The starting design is a 63-residue minibinder set against a BolA-like protein from Metakinetoplastina.

Target: MFRMTRLRMAITAADIEAKLRNSEKLKPVHGVKVVDVSGGCGSFFNITVTSAAFRDRSLVQQHRLVNEVLKGEIPLIHGFSLTTKVE

Starting binder: MSDEEFYEIYENFLQAIDALERSGASAEAIRALRRAIERAAERYGMPEAFYNNLEELLDDLEN

Predicted starting complex, target first:
Amino acid sequence: MFRMTRLRMAITAADIEAKLRNSEKLKPVHGVKVVDVSGGCGSFFNITVTSAAFRDRSLVQQHRLVNEVLKGEIPLIHGFSLTTKVE
Amino acid sequence: MSDEEFYEIYENFLQAIDALERSGASAEAIRALRRAIERAAERYGMPEAFYNNLEELLDDLEN
Repeated sequence: MFRMTRLRMAITAADIEAKLRNSEKLKPVHGVKVVDVSGGCGSFFNITVTSAAFRDRSLVQQHRLVNEVLKGEIPLIHGFSLTTKVE
Repeated sequence: MSDEEFYEIYENFLQAIDALERSGASAEAIRALRRAIERAAERYGMPEAFYNNLEELLDDLEN
């Protein structure tokens, strides 16, 4: 008899990266770097996103756009740092 | 305070920074918002990463 106990797997860096790279709101995406800085616990991430969609947007507007893309993920983590770049 | 509640506070401050930017923020208004963020971080135990993100945005607004 097997007991499977893994349902509360934390959000991974790969999950966040995939969400950002595939977002229609951020296309074209030139780069994504996501690092789990909580020792693999999925609690804290350093996120860098490079996207042409940030052109002509202020820094706060760029950050709000990323937050909108990640709105399903952010409530499941404790925190993240964010760096946005146009190119 | 739950991670969802921290996110709501964080998002509210992002909206305030955005609004301040659009209105042509005075140095006095920026300082007032910075103090409000500092007090919220202390009162609610805001994750340092969120606090640092907000401070970076205010620093950019001043420049």

Along the binder's first helix, Asp3 meets target His78, Tyr7 rests on target Ile74, and Glu11 and Asp18 form salt bridges with target Arg64. The third helix lays Ala49, Phe50 and Asn53 along the target strand from Gly79 to Leu82, and Leu57 against a target helix. Every structure and outcome here comes from computational prediction, with nothing measured. Each mutant alters the working design, the best binder so far, and residues are the binder's unless assigned to the target.

Problem: What follows from Glu4 to Asp, Glu21 to Gln and Ala49 to Pro?

Solution: The mutant is about level by the score and is set aside. Asp4 still grazes target Pro75, Gln21 keeps the hydrogen bond to target Ser58, and Pro49 covers the same strand residues as alanine.

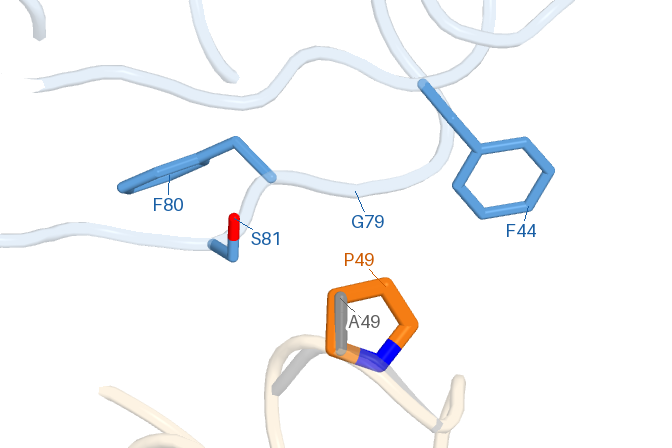
Ala49 to Pro (old side chain gray, new orange) beside target Phe44, Phe80 and Ser81 (blue). Throughout, dashed lines are the polar contacts of just the one model drawn; some don't hold up in repeat predictions, and the text doesn't count them.

Problem: How do Glu4 to Asp, Glu21 to Tyr and Asn53 to Phe fare?

Solution: By the score, the mutant is far inferior, and it cannot be placed reliably. Asn53 hydrogen-bonds to the backbone of target Phe80 and Leu82. A phenyl ring cannot do this, which may contribute.

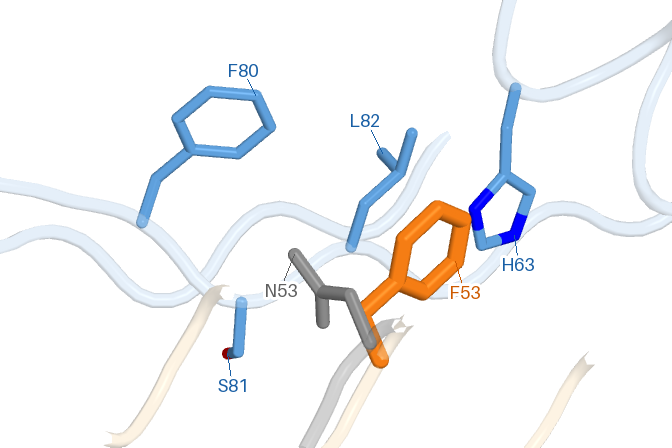
Asn53 to Phe, overlaid on the earlier pose, near target Phe80, Ser81 and Leu82.

Problem: What about Asp3 to Thr with Leu57 to Thr?

Solution: This pair is far inferior by the score, with an uncertain pose. Threonine may be too small and polar to replace Leu57 against target Leu59, Val60 and His63, and Asp3's hydrogen bond to target His78 is also at risk.

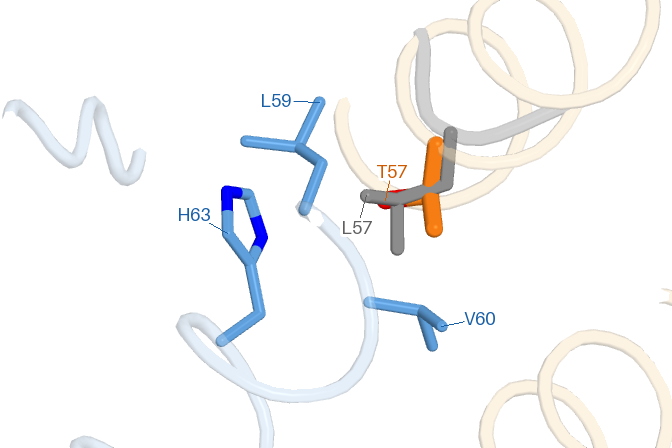
Leu57 to Thr, overlaid on the earlier pose, near target Leu59, Val60 and His63.

Problem: What do Gln15 to Lys and Asp18 to Glu do?

Solution: The mutant is superior by the score and becomes the working design. Glu18 keeps the salt bridge to target Arg64 and the packing against target Val60, perhaps with better geometry from its longer reach. Lys15 leans on that arginine as glutamine does, despite their like charges. Neither substitution can be credited alone.

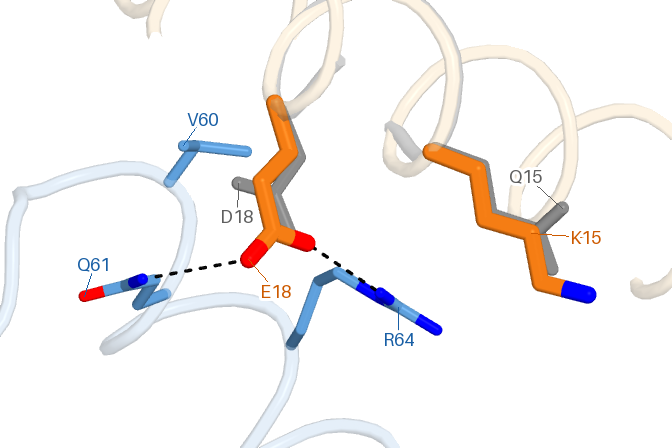
Asp18 to Glu and Gln15 to Lys beside target Val60, Gln61 and Arg64.

Problem: How does the design respond to Ala49 to Ser and Phe50 to Tyr?

Solution: It is roughly equivalent by the score, so neither is kept. Ser49 gains a hydrogen bond to the backbone of target Phe80 but gives up touching target Ser81. Tyr50 lies on target Gly79 and Phe80, just like phenylalanine.

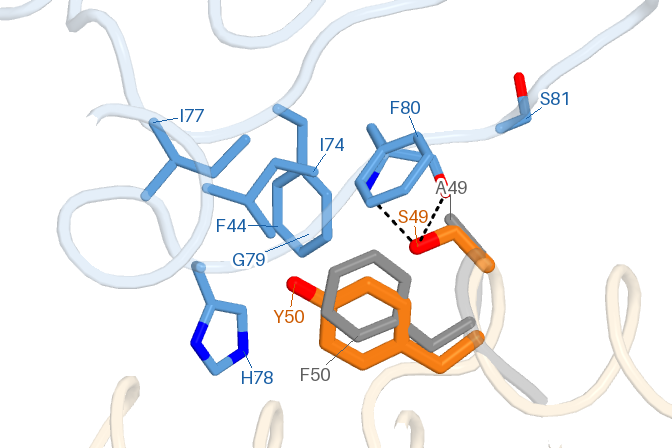
Phe50 to Tyr and Ala49 to Ser with target Gly79, Phe80 and Ser81.

Problem: What comes of Leu14 to Met, Glu18 to Lys and Ala49 to Met?

Solution: The result is far inferior by the score and has no dependable pose. Lys18 would replace attraction to target Arg64 with repulsion, a plausible cause, though either methionine could also disturb packing.

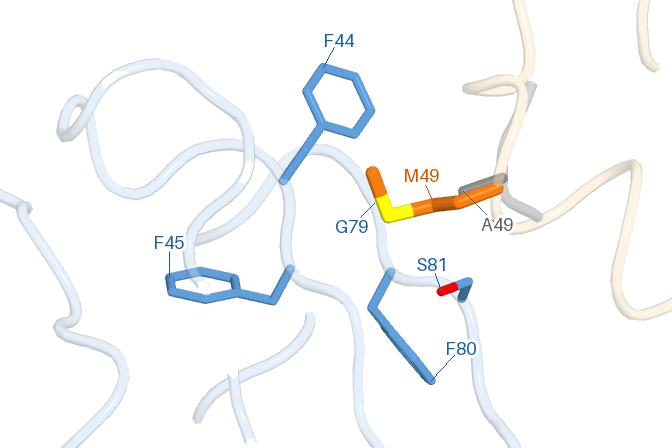
Ala49 to Met, overlaid on the earlier pose, near target Phe44, Phe80 and Ser81.

Problem: Where do Tyr7 to Val, Glu21 to Pro and Ala49 to Val lead?

Solution: They give a mutant that is far inferior by the score, its placement unresolved. Valine may fall short of target Ile74, where Tyr7 rests, while Pro21 lacks a polar group for target Ser58 and could distort the first helix.

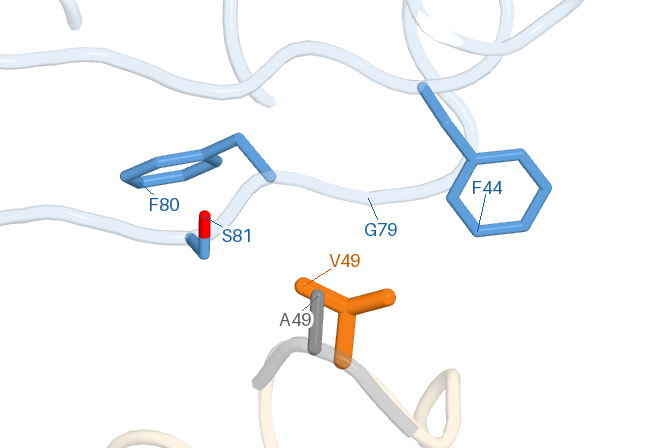
Ala49 to Val with target Phe44, Phe80 and Ser81.

Problem: What is the effect of Tyr10 to Leu and Leu57 to Glu?

Solution: The score marks this mutant far inferior, and no trustworthy pose emerges. Tyr10 only brushes target Asn67, so suspicion falls more on placing a charge at position 57, against the target's nonpolar Leu59 and Val60.

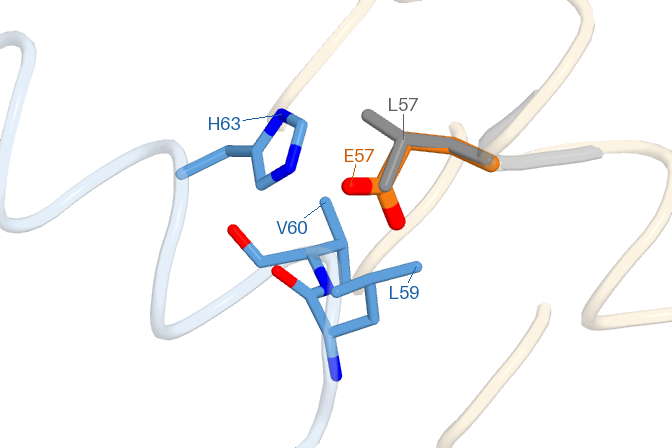
Leu57 to Glu, overlaid on the earlier pose, near target Leu59, Val60 and His63.

Problem: How do Tyr7 to Arg, Glu21 to Gln and Phe50 to Leu turn out?

Solution: Together they are far inferior by the score, leaving the pose in doubt. Gln21 is tolerated in the first mutant, which points toward the lost aromatic rings: Tyr7 against target Ile74, and Phe50 over target Gly79 and Phe80.

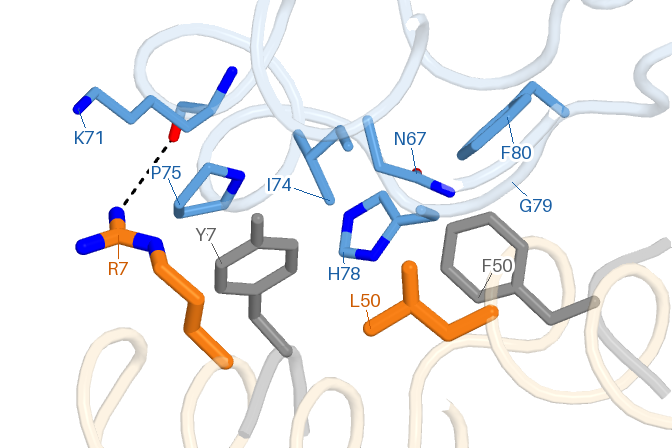
Tyr7 to Arg and Phe50 to Leu with target Ile74, Gly79 and Phe80.

Problem: What happens with Asp3 to Val, Ala49 to Trp and Asn53 to Glu?

Solution: The mutant is inferior by the score. Val3 meets target Pro75, and Trp49 hydrogen-bonds to the backbone of target His78. However, Glu53 trades asparagine's bonds to the strand backbone for one to target His63, and Phe50 loses its strand packing. The new contacts apparently do not repay those losses.

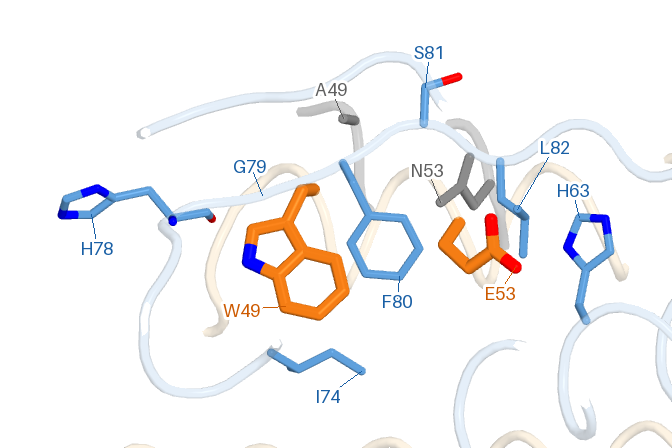
Ala49 to Trp and Asn53 to Glu with target His63 and His78 through Leu82.

Problem: What results from Glu18 to Gly, Glu21 to Thr and Pro47 to Glu?

Solution: Far inferior by the score, this mutant has no settled position. Glycine removes the salt bridge to target Arg64 and may loosen the helix. Glu21's bond to target Ser58 and the contact of loop residue Pro47 with target His78 may suffer too.

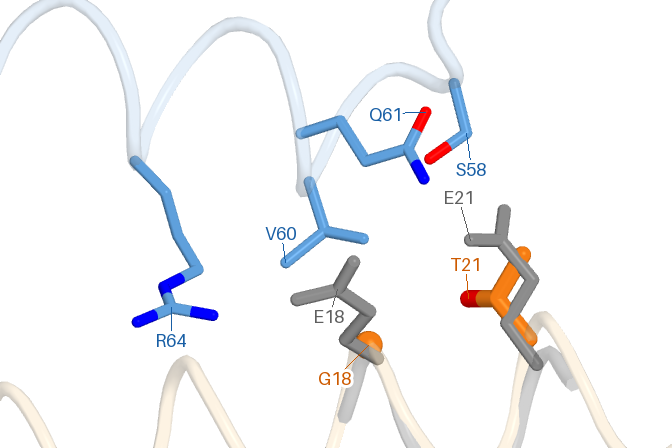
Glu18 to Gly and Glu21 to Thr, overlaid on the earlier pose, near target Ser58, Val60 and Arg64.

Problem: How about Tyr7 to Arg, Leu14 to Asn and Leu57 to Ile?

Solution: This combination is far inferior by the score, and its contacts cannot be read reliably. Polar replacements for Tyr7 and Leu14 probably weaken packing against target Ile74 and Arg64. Isoleucine, branched nearer the backbone, may also fit differently from Leu57.

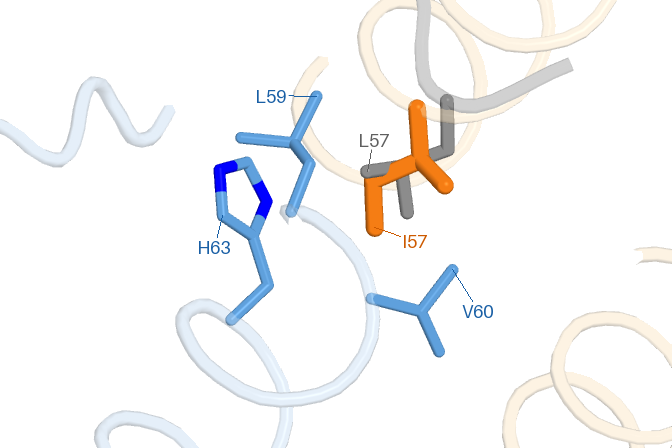
Leu57 to Ile with target Leu59, Val60 and His63.

Problem: What follows from Asp3 to Asn and Glu4 to Arg?

Solution: By the score the mutant is superior, and both substitutions carry forward. Where Asp3 only skims the target in the previous working design, Asn3 hydrogen-bonds to target His78 and the backbone of target Ile77. An amide can donate hydrogen bonds as well as accept them, which may suit this loop. Arg4 grazes target Pro75, whereas Glu4 has no stable contact; its share is unknown.

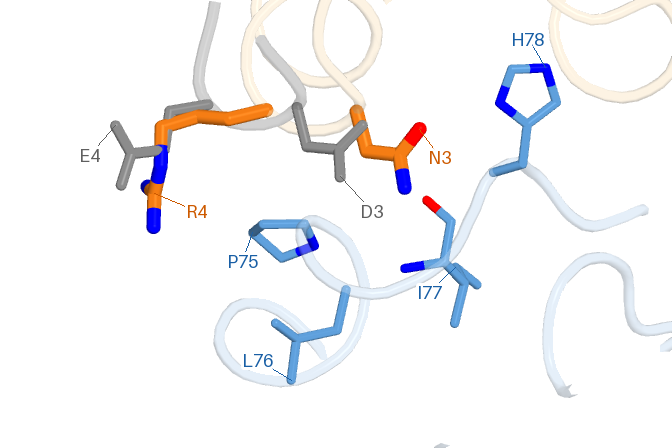
Asp3 to Asn and Glu4 to Arg with target Pro75 through His78.

Problem: What do Arg4 to Ile and Glu18 to Lys do?

Solution: They leave the design far inferior by the score, without a credible pose. Arg4 has little contact to lose, so the likelier cause is again the reversed charge facing target Arg64.

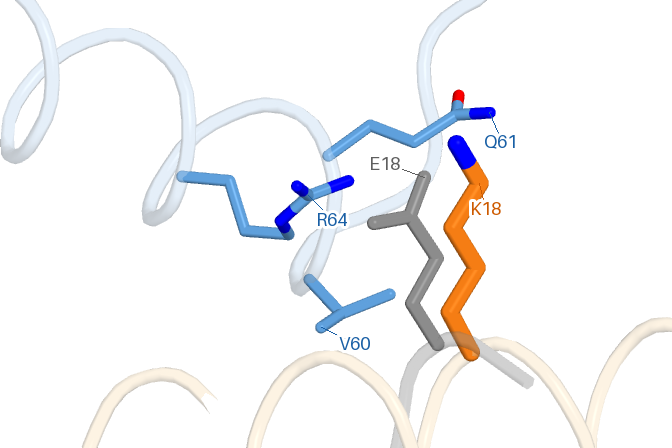
Glu18 to Lys with target Val60, Gln61 and Arg64.

Problem: How do Tyr7 to Ser, Asn53 to His and Leu57 to Phe fare?

Solution: The mutant is inferior by the score. Ser7 scarcely reaches target Ile74, and His53 keeps the backbone bond to target Leu82 but not to target Phe80. Phe57 retains leucine's partners. Despite some new packing elsewhere, Asn3 loses its bond to target His78 and Asp60 leaves target Leu59, suggesting a shifted fit.

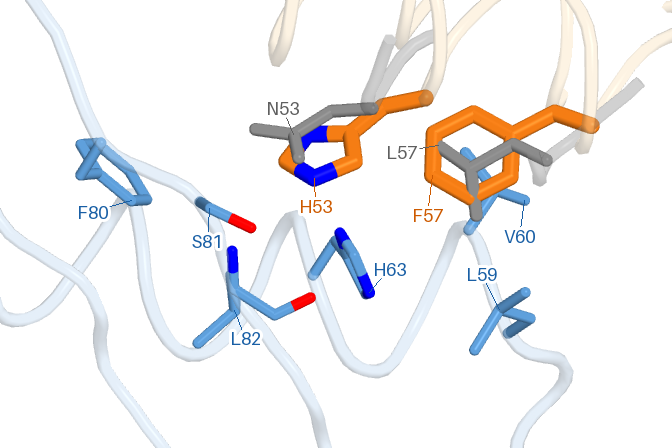
Asn53 to His and Leu57 to Phe with target Leu59, Val60, His63, Phe80 and Leu82.

Problem: What comes of Phe6 to Leu, Tyr7 to Phe and Ala49 to Ser?

Solution: The mutant is superior by the score, and all three are kept. Phe7 touches target Asn67 as well as Ile74, and Ser49 adds a hydrogen bond to the backbone of target Phe80. Meanwhile, Leu6 largely withdraws from target His78, and Glu11 loses its salt bridge to target Arg64. Since Ser49 brings no gain alongside Tyr50, Phe7 may matter more, but no mutant isolates it.

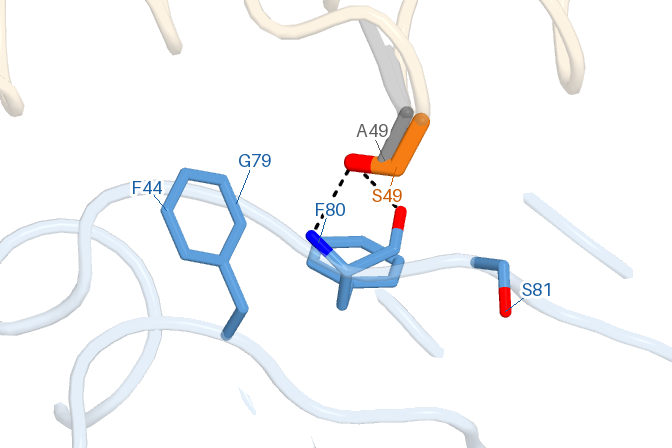
Ala49 to Ser with target Phe44, Gly79, Phe80 and Ser81.

This working design is the best overall, far superior to the start by the score, with a confidently predicted interface. It carries Asn3, Arg4, Leu6, Phe7, Lys15, Glu18 and Ser49.

Final binder: MSNRELFEIYENFLKAIEALERSGASAEAIRALRRAIERAAERYGMPESFYNNLEELLDDLEN

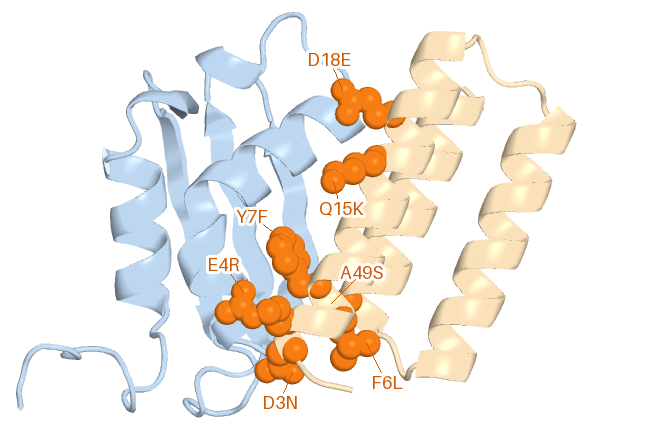
The final complex, with the target pale blue, the binder pale orange and substituted side chains as orange spheres.

The predictions favor a binder that engages the target's strand, helices and loop together. For the strand, they favor Asn53 bonding to the backbone, an aromatic ring at 50 and a compact residue at 49. For the helices, they favor leucine at 57 against target Leu59 and Val60, nonpolar support at 14 and 17, an acid at 18 facing target Arg64, and an aromatic ring at 7 against target Ile74. An amide at 3 appears to suit the target loop at Ile77 and His78, as does a hydrogen-bonding side chain at 21 for target Ser58.

The choices to avoid, inferred from substitutions made in combination, are lysine or glycine at 18, polar residues at 57, loss of the ring at 7 or 50, and replacements at 53 that sacrifice backbone hydrogen bonds.